A lone arginine stands among the mostly helical residues of this binding site, offering a positive charge alongside nonpolar valines, leucines and alanines. The target is a DUF86 domain-containing protein from Bradyrhizobium, and the binder is an 85-residue minibinder. All structures and binding outcomes here come from computation, not experiment.

Target sequence: MPSDRIDGTLRDILHHIDLAAEFAGTADRQAFAADLRAVYAVTRCLEIISEASRRLPEKLKERHPAIAWRQMAAAGNVYRHNYEDVAAHLVWETVQQALPALRAVVEEEIARLQS

Starting binder: SLEATIATFNETARMLRAYLRELAEVIEAVRANGVPAAEERLRFLGIDPSDSADTIVEKLVDRYEPFKAHFLWVTPSYEAGLAAQ

Here is the predicted structure of the unmutated complex.
């Protein structure tokens, strides 16, 4: 069923948003960037979110034009060994600045499917 | 405070923008003047300068484009600054 697949994709995104926030924890930006284990875990969550967002229907994305869907889908694993600090700062800012709005949209769309 | 949070975010955005600028400049240096013009910058970026210019540019673009997309996901206003380049 197409709606079951969309629901599963939305719940996968929601789950990984919540995991990313959990793995980032209460650390400040510098503590996070120095914790390579946390950086890798959050980066992987963001990769999964990026991939899953490509499976969402265009009509869903058109309902939420404030979300940067194209940039989210095009974002890849930017983490490189030589640039861990730079990538870690970007990953941290994504968790803090971008994921809350996406979470609200995902919850709204899940509720939409259930009504 | 809100002002302190904005200042910290802007400092981080400036650092990330500088990294994107460095990648773009190294790409253009290799394209325009060949690998020797950028050899030290390539090593700093962890790219083997013994590779061909075409391979080096491909590696740099493959790093640059996803990082830029991710940055613009987080900071949409930065797009105006990059476009002015």
């Amino acid at each position: 069923m197409p709606s079951d697949r969309i629901d599963g994709t939305l719940r996968d995104i929601l789950h990984h948003i919540d995991l990313a926030a959990e793995f980032a924890g209460t650390a400040d930006r510098q503590a996070f960037a120095a914790d390579l284990r946390a950086v890798y875990a959050v980066t992987r969550c963001l990769e999964i979110i990026s991939e899953a967002s490509r499976r969402l229907p265009e009509k869903l994305k058109e309902r939420h034009p404030a979300i940067a869907w194209r940039q989210m889908a095009a974002a890849g694993n930017v983490y490189r060994h030589n640039y861990e600090d730079v990538a870690a700062h970007l990953v941290w800012e994504t968790v803090q600045q971008a994921l809350p709005a996406l979470r609200a949209v995902v919850e709204e769309e899940i509720a939409r499917l259930q009504s | 405070s809100l002002e302190a949070t904005i200042a910290t975010f802007n400092e981080t955005a400036r650092m990330l923008r500088a990294y994107l600028r460095e990648l773009a400049e190294v790409i253009e240096a290799v394209r325009a003047n060949g690998v020797p013009a950028a050899e030290e910058r390539l090593r700093f970026l962890g790219i083997d300068p013994s590779d061909s210019a075409d391979t080096i540019v491909e590696k740099l673009v493959d790093r640059y484009e996803p990082f830029k997309a991710h940055f613009l996901w987080v900071t949409p206003s930065y797009e105006a600054g990059l476009a002015a380049q």

The binder meets the target with helices 1 and 3. Each round makes two replacements in the running best, initially the starting binder.

## Round 1

Q: Binder Leu45, in helix 2, has no lasting target contact, while Ala69 rests on target Ala74. How does Leu45Tyr/Ala69His compare with the running best in predicted affinity?

A: It falls short. No reliable pose emerges, so the new contacts are unknown. Histidine may be too bulky opposite target Ala74, or tyrosine may disturb the binder's fold.

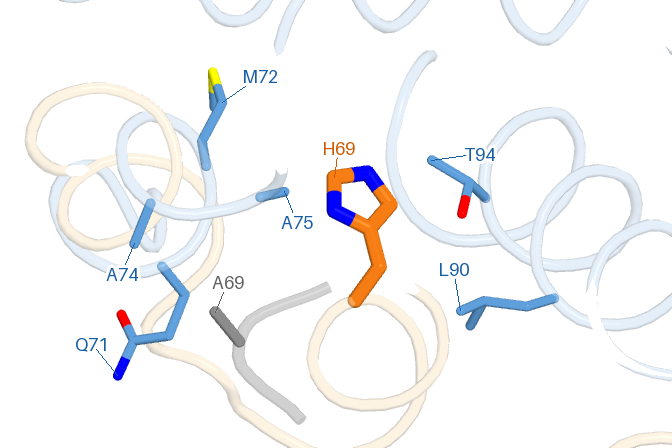
Ala69His laid onto the earlier pose near target Ala74 and Ala75, with the old side chain gray, the new one orange and target residues blue. Dashes in these pictures mark polar contacts in a single prediction; the text follows the consensus of the predictions, so the two can differ.

## Round 2

Q: Binder Phe67 touches target Val78, Val86 and Leu90, and binder Trp73 lies against target Gln71, Met72, Ala75, Thr94, Ala98 and Leu99. Is Phe67Leu/Trp73Thr predicted to make binding stronger or weaker?

A: Weaker. The variant cannot be placed with confidence. Both replacements remove aromatic rings, and threonine probably cannot cover the broad, largely nonpolar patch beneath the tryptophan.

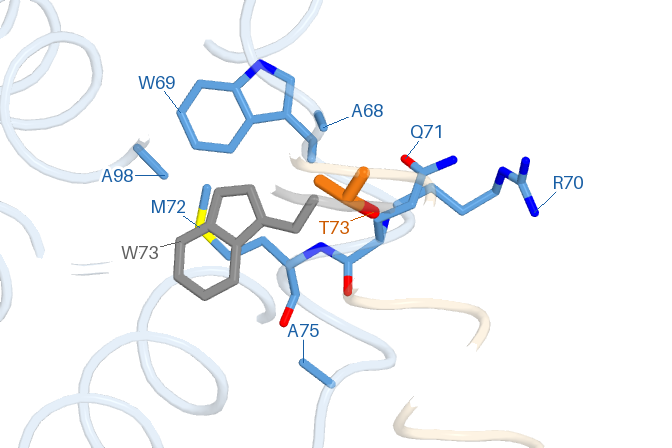
Trp73Thr laid onto the earlier pose, near target Gln71, Met72, Ala75 and Ala98.

## Round 3

Q: Binder Leu72 grazes target Gln71, and binder Val74 sits against target Glu93, Thr94 and Gln97. If the running best acquires Leu72Thr/Val74Thr, which way does modelled binding move?

A: Downward, with no dependable pose. Threonine resembles valine in shape, but burying its hydroxyl at binder position 74 could be costly. It also favors helices less than leucine does.

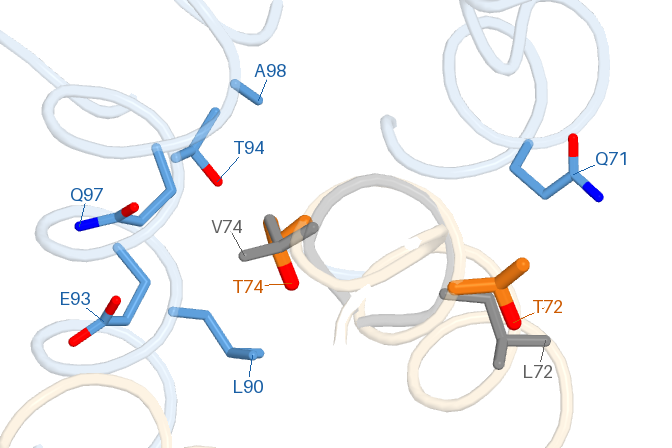
Leu72Thr/Val74Thr with target Gln71, Glu93, Thr94 and Gln97.

## Round 4

Q: Binder Phe9 covers target Glu93 and Gln97, and binder Ala69 meets target Ala74. What is the impact of Phe9Ala/Ala69Leu on computed binding strength?

A: It decreases. The geometry is uncertain, but lost ring contact on helix 1 and crowding on helix 3 are both plausible causes.

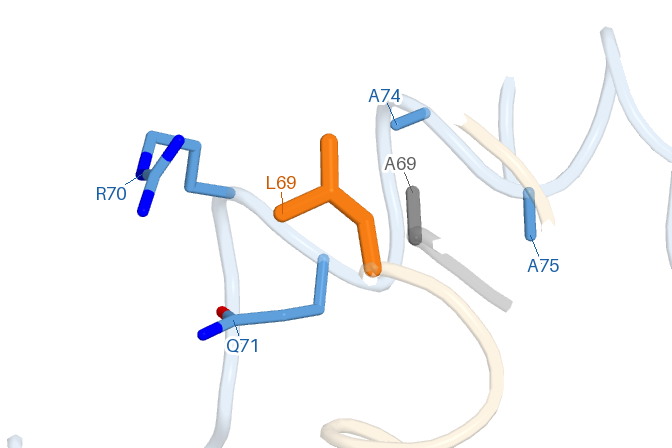
Ala69Leu with target Gln71, Ala74 and Ala75.

## Round 5

Q: Binder Met15 leans on target His89, while binder Leu72 only brushes target Gln71. Is Met15Glu/Leu72Glu expected to hurt binding?

A: No, it is predicted to help greatly, and this becomes the running best. Binder Glu15 hydrogen-bonds to target His89, while binder Glu72 remains marginal. Target Arg29 gains a salt bridge from binder Glu11 and contact from binder Thr8, and binder Phe67 reaches target Ala87. A carboxylate probably suits this histidine and arginine corner, although neither replacement is tested alone.

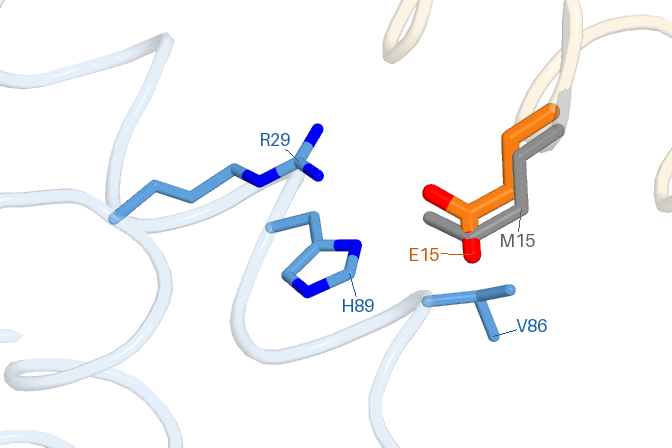
Met15Glu with target Arg29, Val86 and His89.

## Round 6

Q: Binder His70 hydrogen-bonds to target Thr94 and nestles against target Ala75, Val78 and Leu90; binder Ala69 touches target Ala74. Is Ala69Tyr/His70Val a gain, a loss or neutral for predicted binding?

A: A large loss, with no trustworthy pose. Valine's side chain cannot supply the hydrogen bond, and tyrosine may crowd a spot where binder and target helices run close together.

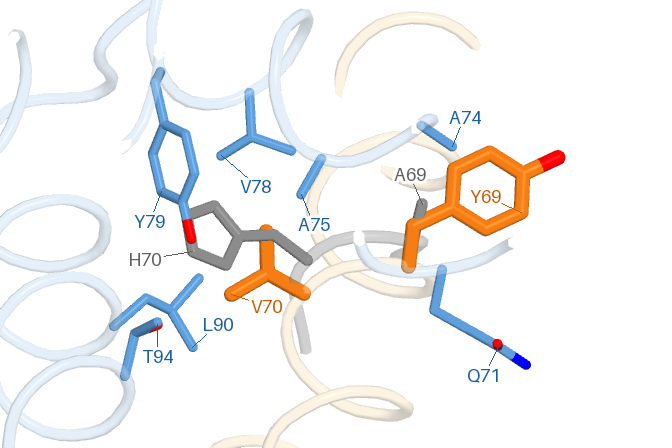
Ala69Tyr/His70Val with target Ala74, Ala75, Val78, Leu90 and Thr94.

## Round 7

Q: Binder Thr8 contacts target Arg29, and binder His70 bonds to target Thr94 amid nonpolar neighbors. How does the predicted affinity of Thr8Glu/His70Lys compare with that of the running best?

A: It falls far short, and the placement is unresolved. Glutamate near an arginine looks reasonable, so the likelier culprit is lysine, which would put a charge in a largely nonpolar pocket. The pairing leaves this unproven.

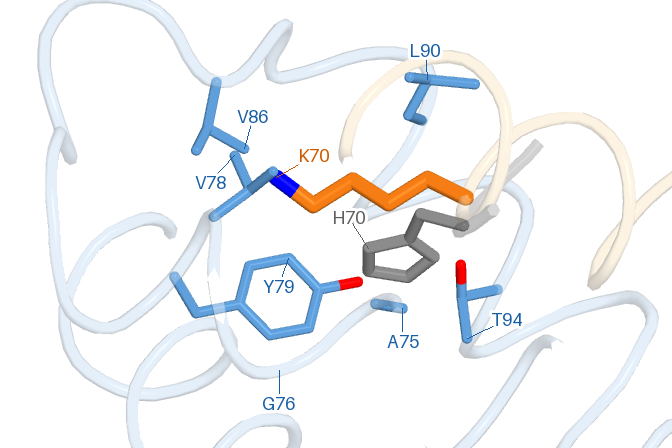
His70Lys with target Ala75, Val78, Leu90 and Thr94.

## Round 8

Q: Binder Glu15 hydrogen-bonds to target His89, and binder Val74 contacts target Glu93, Thr94 and Gln97. Which word fits the modelled binding of Glu15Gln/Val74Ala: stronger or weaker?

A: Weaker, by a wide margin. Binder Gln15 merely skims target Arg29, Val86 and His89, and binder Ala74 keeps only target Thr94. Binder Glu11 loses its salt bridge, and binder Phe67 leaves target Ala87. Since glutamine preserves glutamate's size, the missing charge may matter, as may the reduced bulk at position 74.

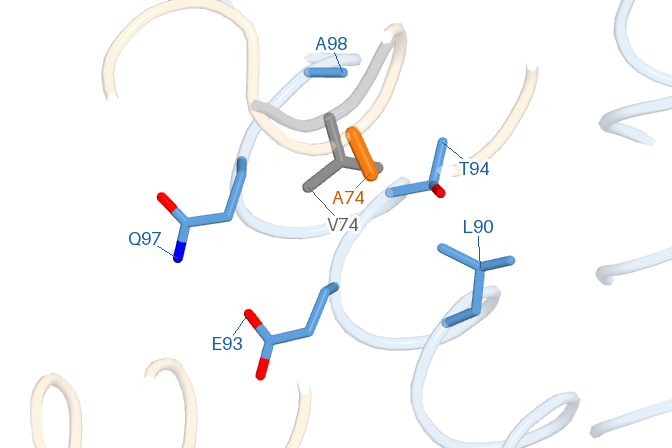
Val74Ala with target Glu93, Thr94 and Gln97.

## Round 9

Q: Binder Glu15 bonds to target His89, while binder Glu72 hardly reaches target Gln71. Supposing the running best takes on Glu15Tyr/Glu72Asp, where does predicted binding go?

A: Sharply downward, without a reliable structure to inspect. Tyrosine removes the charge near target Arg29 and His89, and aspartate is a poorer helix former than glutamate; either could contribute.

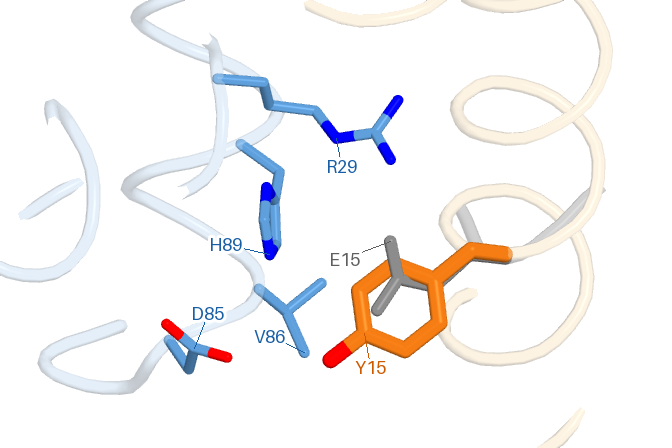
Glu15Tyr with target Arg29, Asp85, Val86 and His89.

## Round 10

Q: Binder Glu11 forms a salt bridge with target Arg29, and binder Glu15 a hydrogen bond with target His89. What does Glu11His/Glu15Asp do to computed binding strength?

A: It lowers it greatly, and no convincing pose appears. Histidine gives up one negative charge, while aspartate keeps the other on a shorter side chain that may not reach its partner.

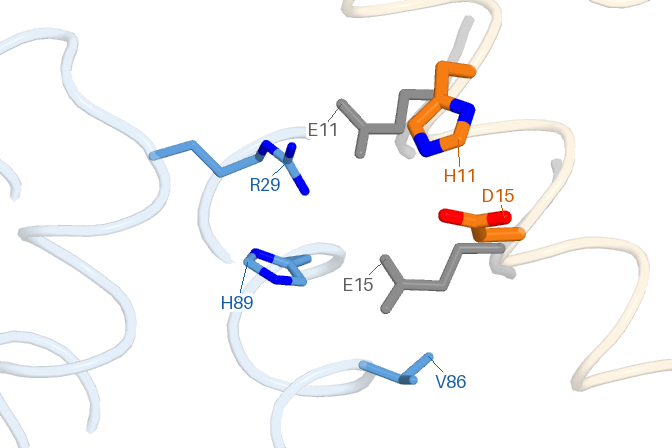
Glu11His/Glu15Asp with target Arg29, Val86 and His89.

## Round 11

Q: Neither binder Phe44, in helix 2, nor binder Tyr78, in helix 3, touches the target consistently. Does Phe44Lys/Tyr78Phe harm predicted binding?

A: No, it improves it greatly, and both replacements join the running best. Binder Phe78 settles on target Gln97, and binder Lys44 just brushes target Glu84. Binder Glu15 gains a salt bridge to target Arg29, and binder Pro66 and Trp73 pick up target Val78 and Ala68, respectively, though binder Val74 loses target Gln97.

Dropping the hydroxyl may let the ring lie against the target, and lysine may add weak charge attraction. Their shares cannot be separated.

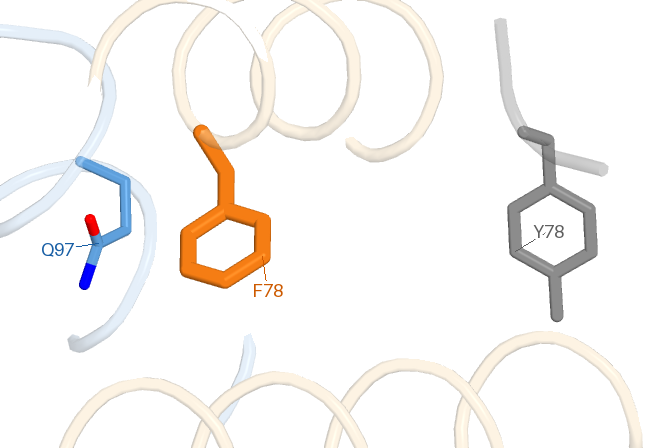
Tyr78Phe beside target Gln97, with the old binder laid onto the new pose.

## Round 12

Q: Binder Leu16 touches target Val86 and Leu90, and binder Phe67 touches target Val78, Ala87 and Leu90. Does Leu16Trp/Phe67Val count as gain, loss or neutral for modelled binding?

A: Loss. Binder Trp16 contacts target Val86, Ala87 and Leu90 and hydrogen-bonds to the Val86 backbone, while binder Val67 shifts to target Tyr83. However, binder Glu15 loses its salt bridge and binder Tyr19 leaves target Val86. Moving bulk between the helices seems to cost more than the new contacts return.

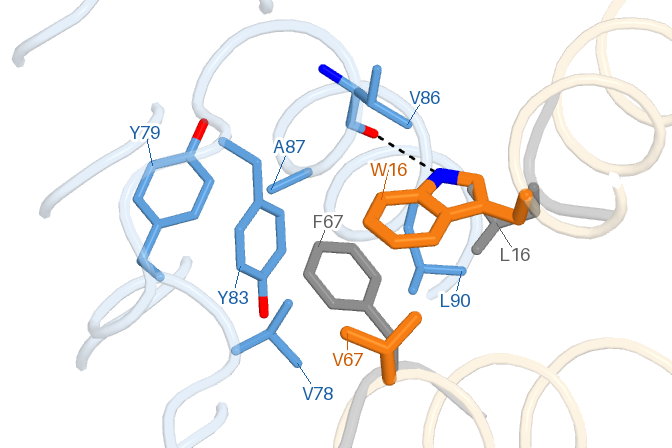
Leu16Trp/Phe67Val with target Val78, Tyr83, Val86, Ala87 and Leu90.

## Round 13

Q: Binder Phe9 rests on target Glu93, and binder Tyr19 on target Val86. How does Phe9Tyr/Tyr19Ile measure up to the running best in expected affinity?

A: It falls far below, and its pose is too uncertain to explain why. Isoleucine may lack the reach of tyrosine, or the added hydroxyl at position 9 may fit poorly.

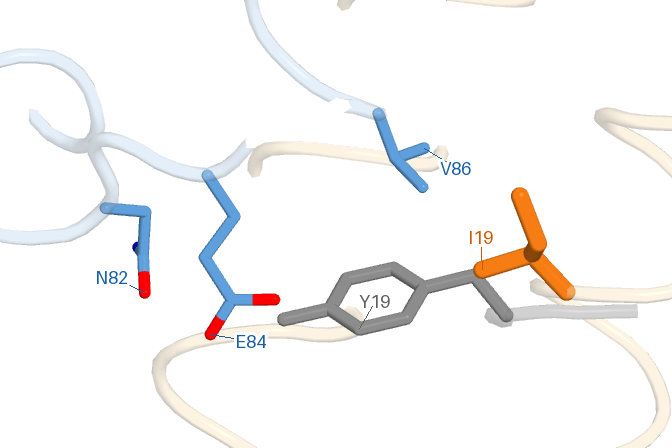
Tyr19Ile with target Asn82, Glu84 and Val86.

## Round 14

Q: Binder Phe71 grazes target Leu90, and binder Val74 meets target Glu93 and Thr94. Is predicted binding stronger or weaker with Phe71Ile/Val74Thr?

A: Much weaker, with no secure placement. Both variants carrying Val74Thr lose, suggesting that this position prefers a nonpolar side chain, though losing the Phe71 ring could also loosen the binder's own packing.

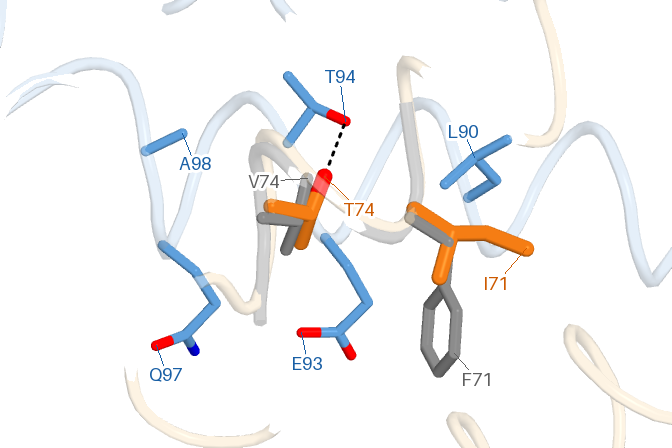
Phe71Ile/Val74Thr with target Leu90, Glu93, Thr94 and Gln97.

## Round 15

Q: Binder Phe71 scarcely meets target Leu90, and binder Phe78 lies on target Gln97. Were the running best to acquire Phe71Trp/Phe78Arg, how would computed binding move?

A: Steeply downward. Binder Trp71 engages target Leu90, binder Phe9 and Val74 gain target Gln97, and binder Glu72 gains target Gln71. But binder Arg78 finds no stable partner, and binder Pro66, Trp73 and Ser77 lose target Val78, Ala68 and Ala98, respectively. Helix 3 may sit less favorably despite the added contacts.

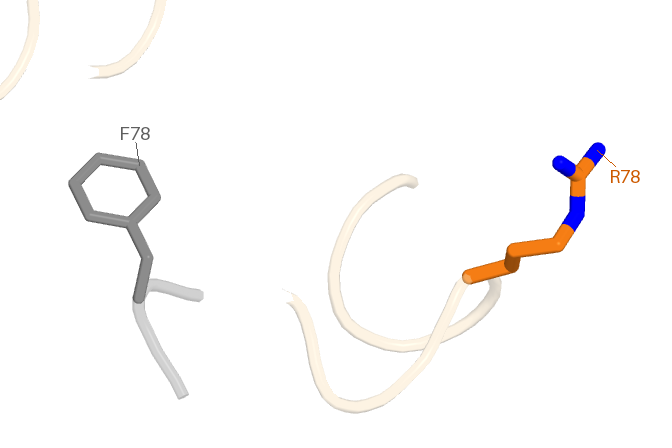
Phe78Arg with the old binder laid onto the new pose and no target residue near enough to draw.

## Round 16

Q: Binder Pro66 touches target Val78, while binder Pro76 has no persistent target contact. How does Pro66Val/Pro76Ala affect predicted binding strength?

A: It increases, and the variant becomes the running best. Binder Val66 keeps target Val78, and binder Ala76 lightly touches target Ala68. Binder Val74 gains target Leu90 and Gln97, while binder Phe67 and Trp73 lose target Leu90 and Ala68, respectively. These trades do not clearly explain the gain. Proline lacks the backbone hydrogen used in helical hydrogen bonds, so the replacements may make helix 3 more regular.

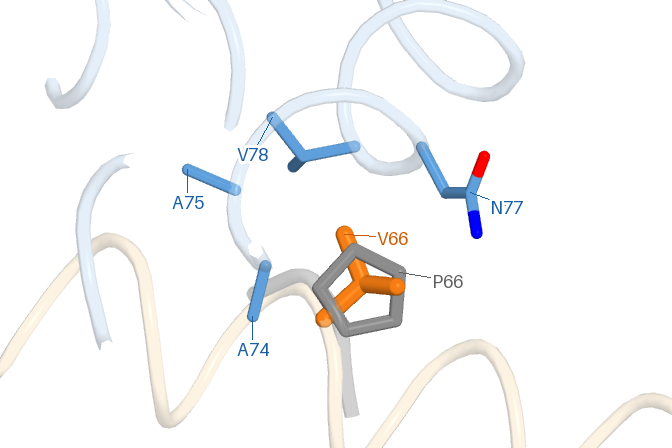
Pro66Val with target Ala74, Ala75, Asn77 and Val78.

## What the predictions favor

The overall best carries Met15Glu/Phe44Lys/Pro66Val/Leu72Glu/Pro76Ala/Tyr78Phe, from rounds 5, 11 and 16. It ranks far above the start in predicted binding, and its interface is modelled with confidence.

Final binder: SLEATIATFNETARELRAYLRELAEVIEAVRANGVPAAEERLRKLGIDPSDSADTIVEKLVDRYEVFKAHFEWVTASFEAGLAAQ

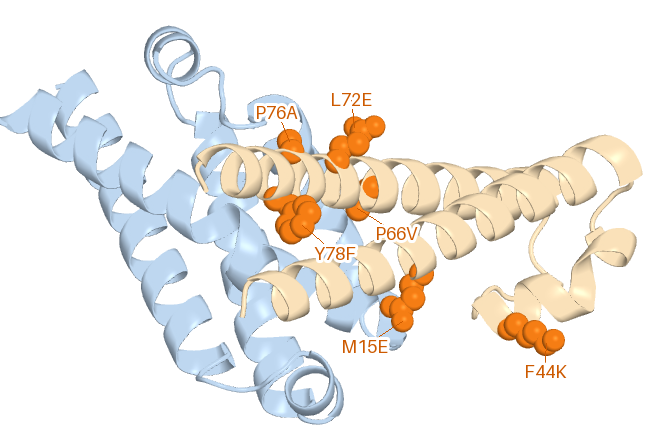
The final complex, with the target pale blue, the binder pale orange and side chains that differ from the start as orange spheres.

Because replacements come in pairs, each positional preference is an inference. On binder helix 1, the predictions favor glutamates at 11 and 15, both pairing with target Arg29 and the latter also bonding to target His89. Binder Thr12 adds hydrogen bonds to target Arg29 and Glu93. Binder Phe9 covers target Glu93, and binder Leu16 and Tyr19 flank target Val86.

On binder helix 3, they favor aromatic Phe67 against target Val78 and Ala87, a small Ala69, His70 bonded to target Thr94, and Trp73 spanning target Met72, Ala98 and Leu99. They also favor nonpolar Val74 and Phe78 on the binder near target Gln97, and valine and alanine over the prolines at 66 and 76. Charged side chains are accommodated at the peripheral binder positions 44 and 72.

The predictions argue against neutralizing or shortening the helix 1 glutamates, enlarging binder position 69, shrinking the interface aromatics, making position 74 smaller or polar, and placing a positive charge at 70 or 78.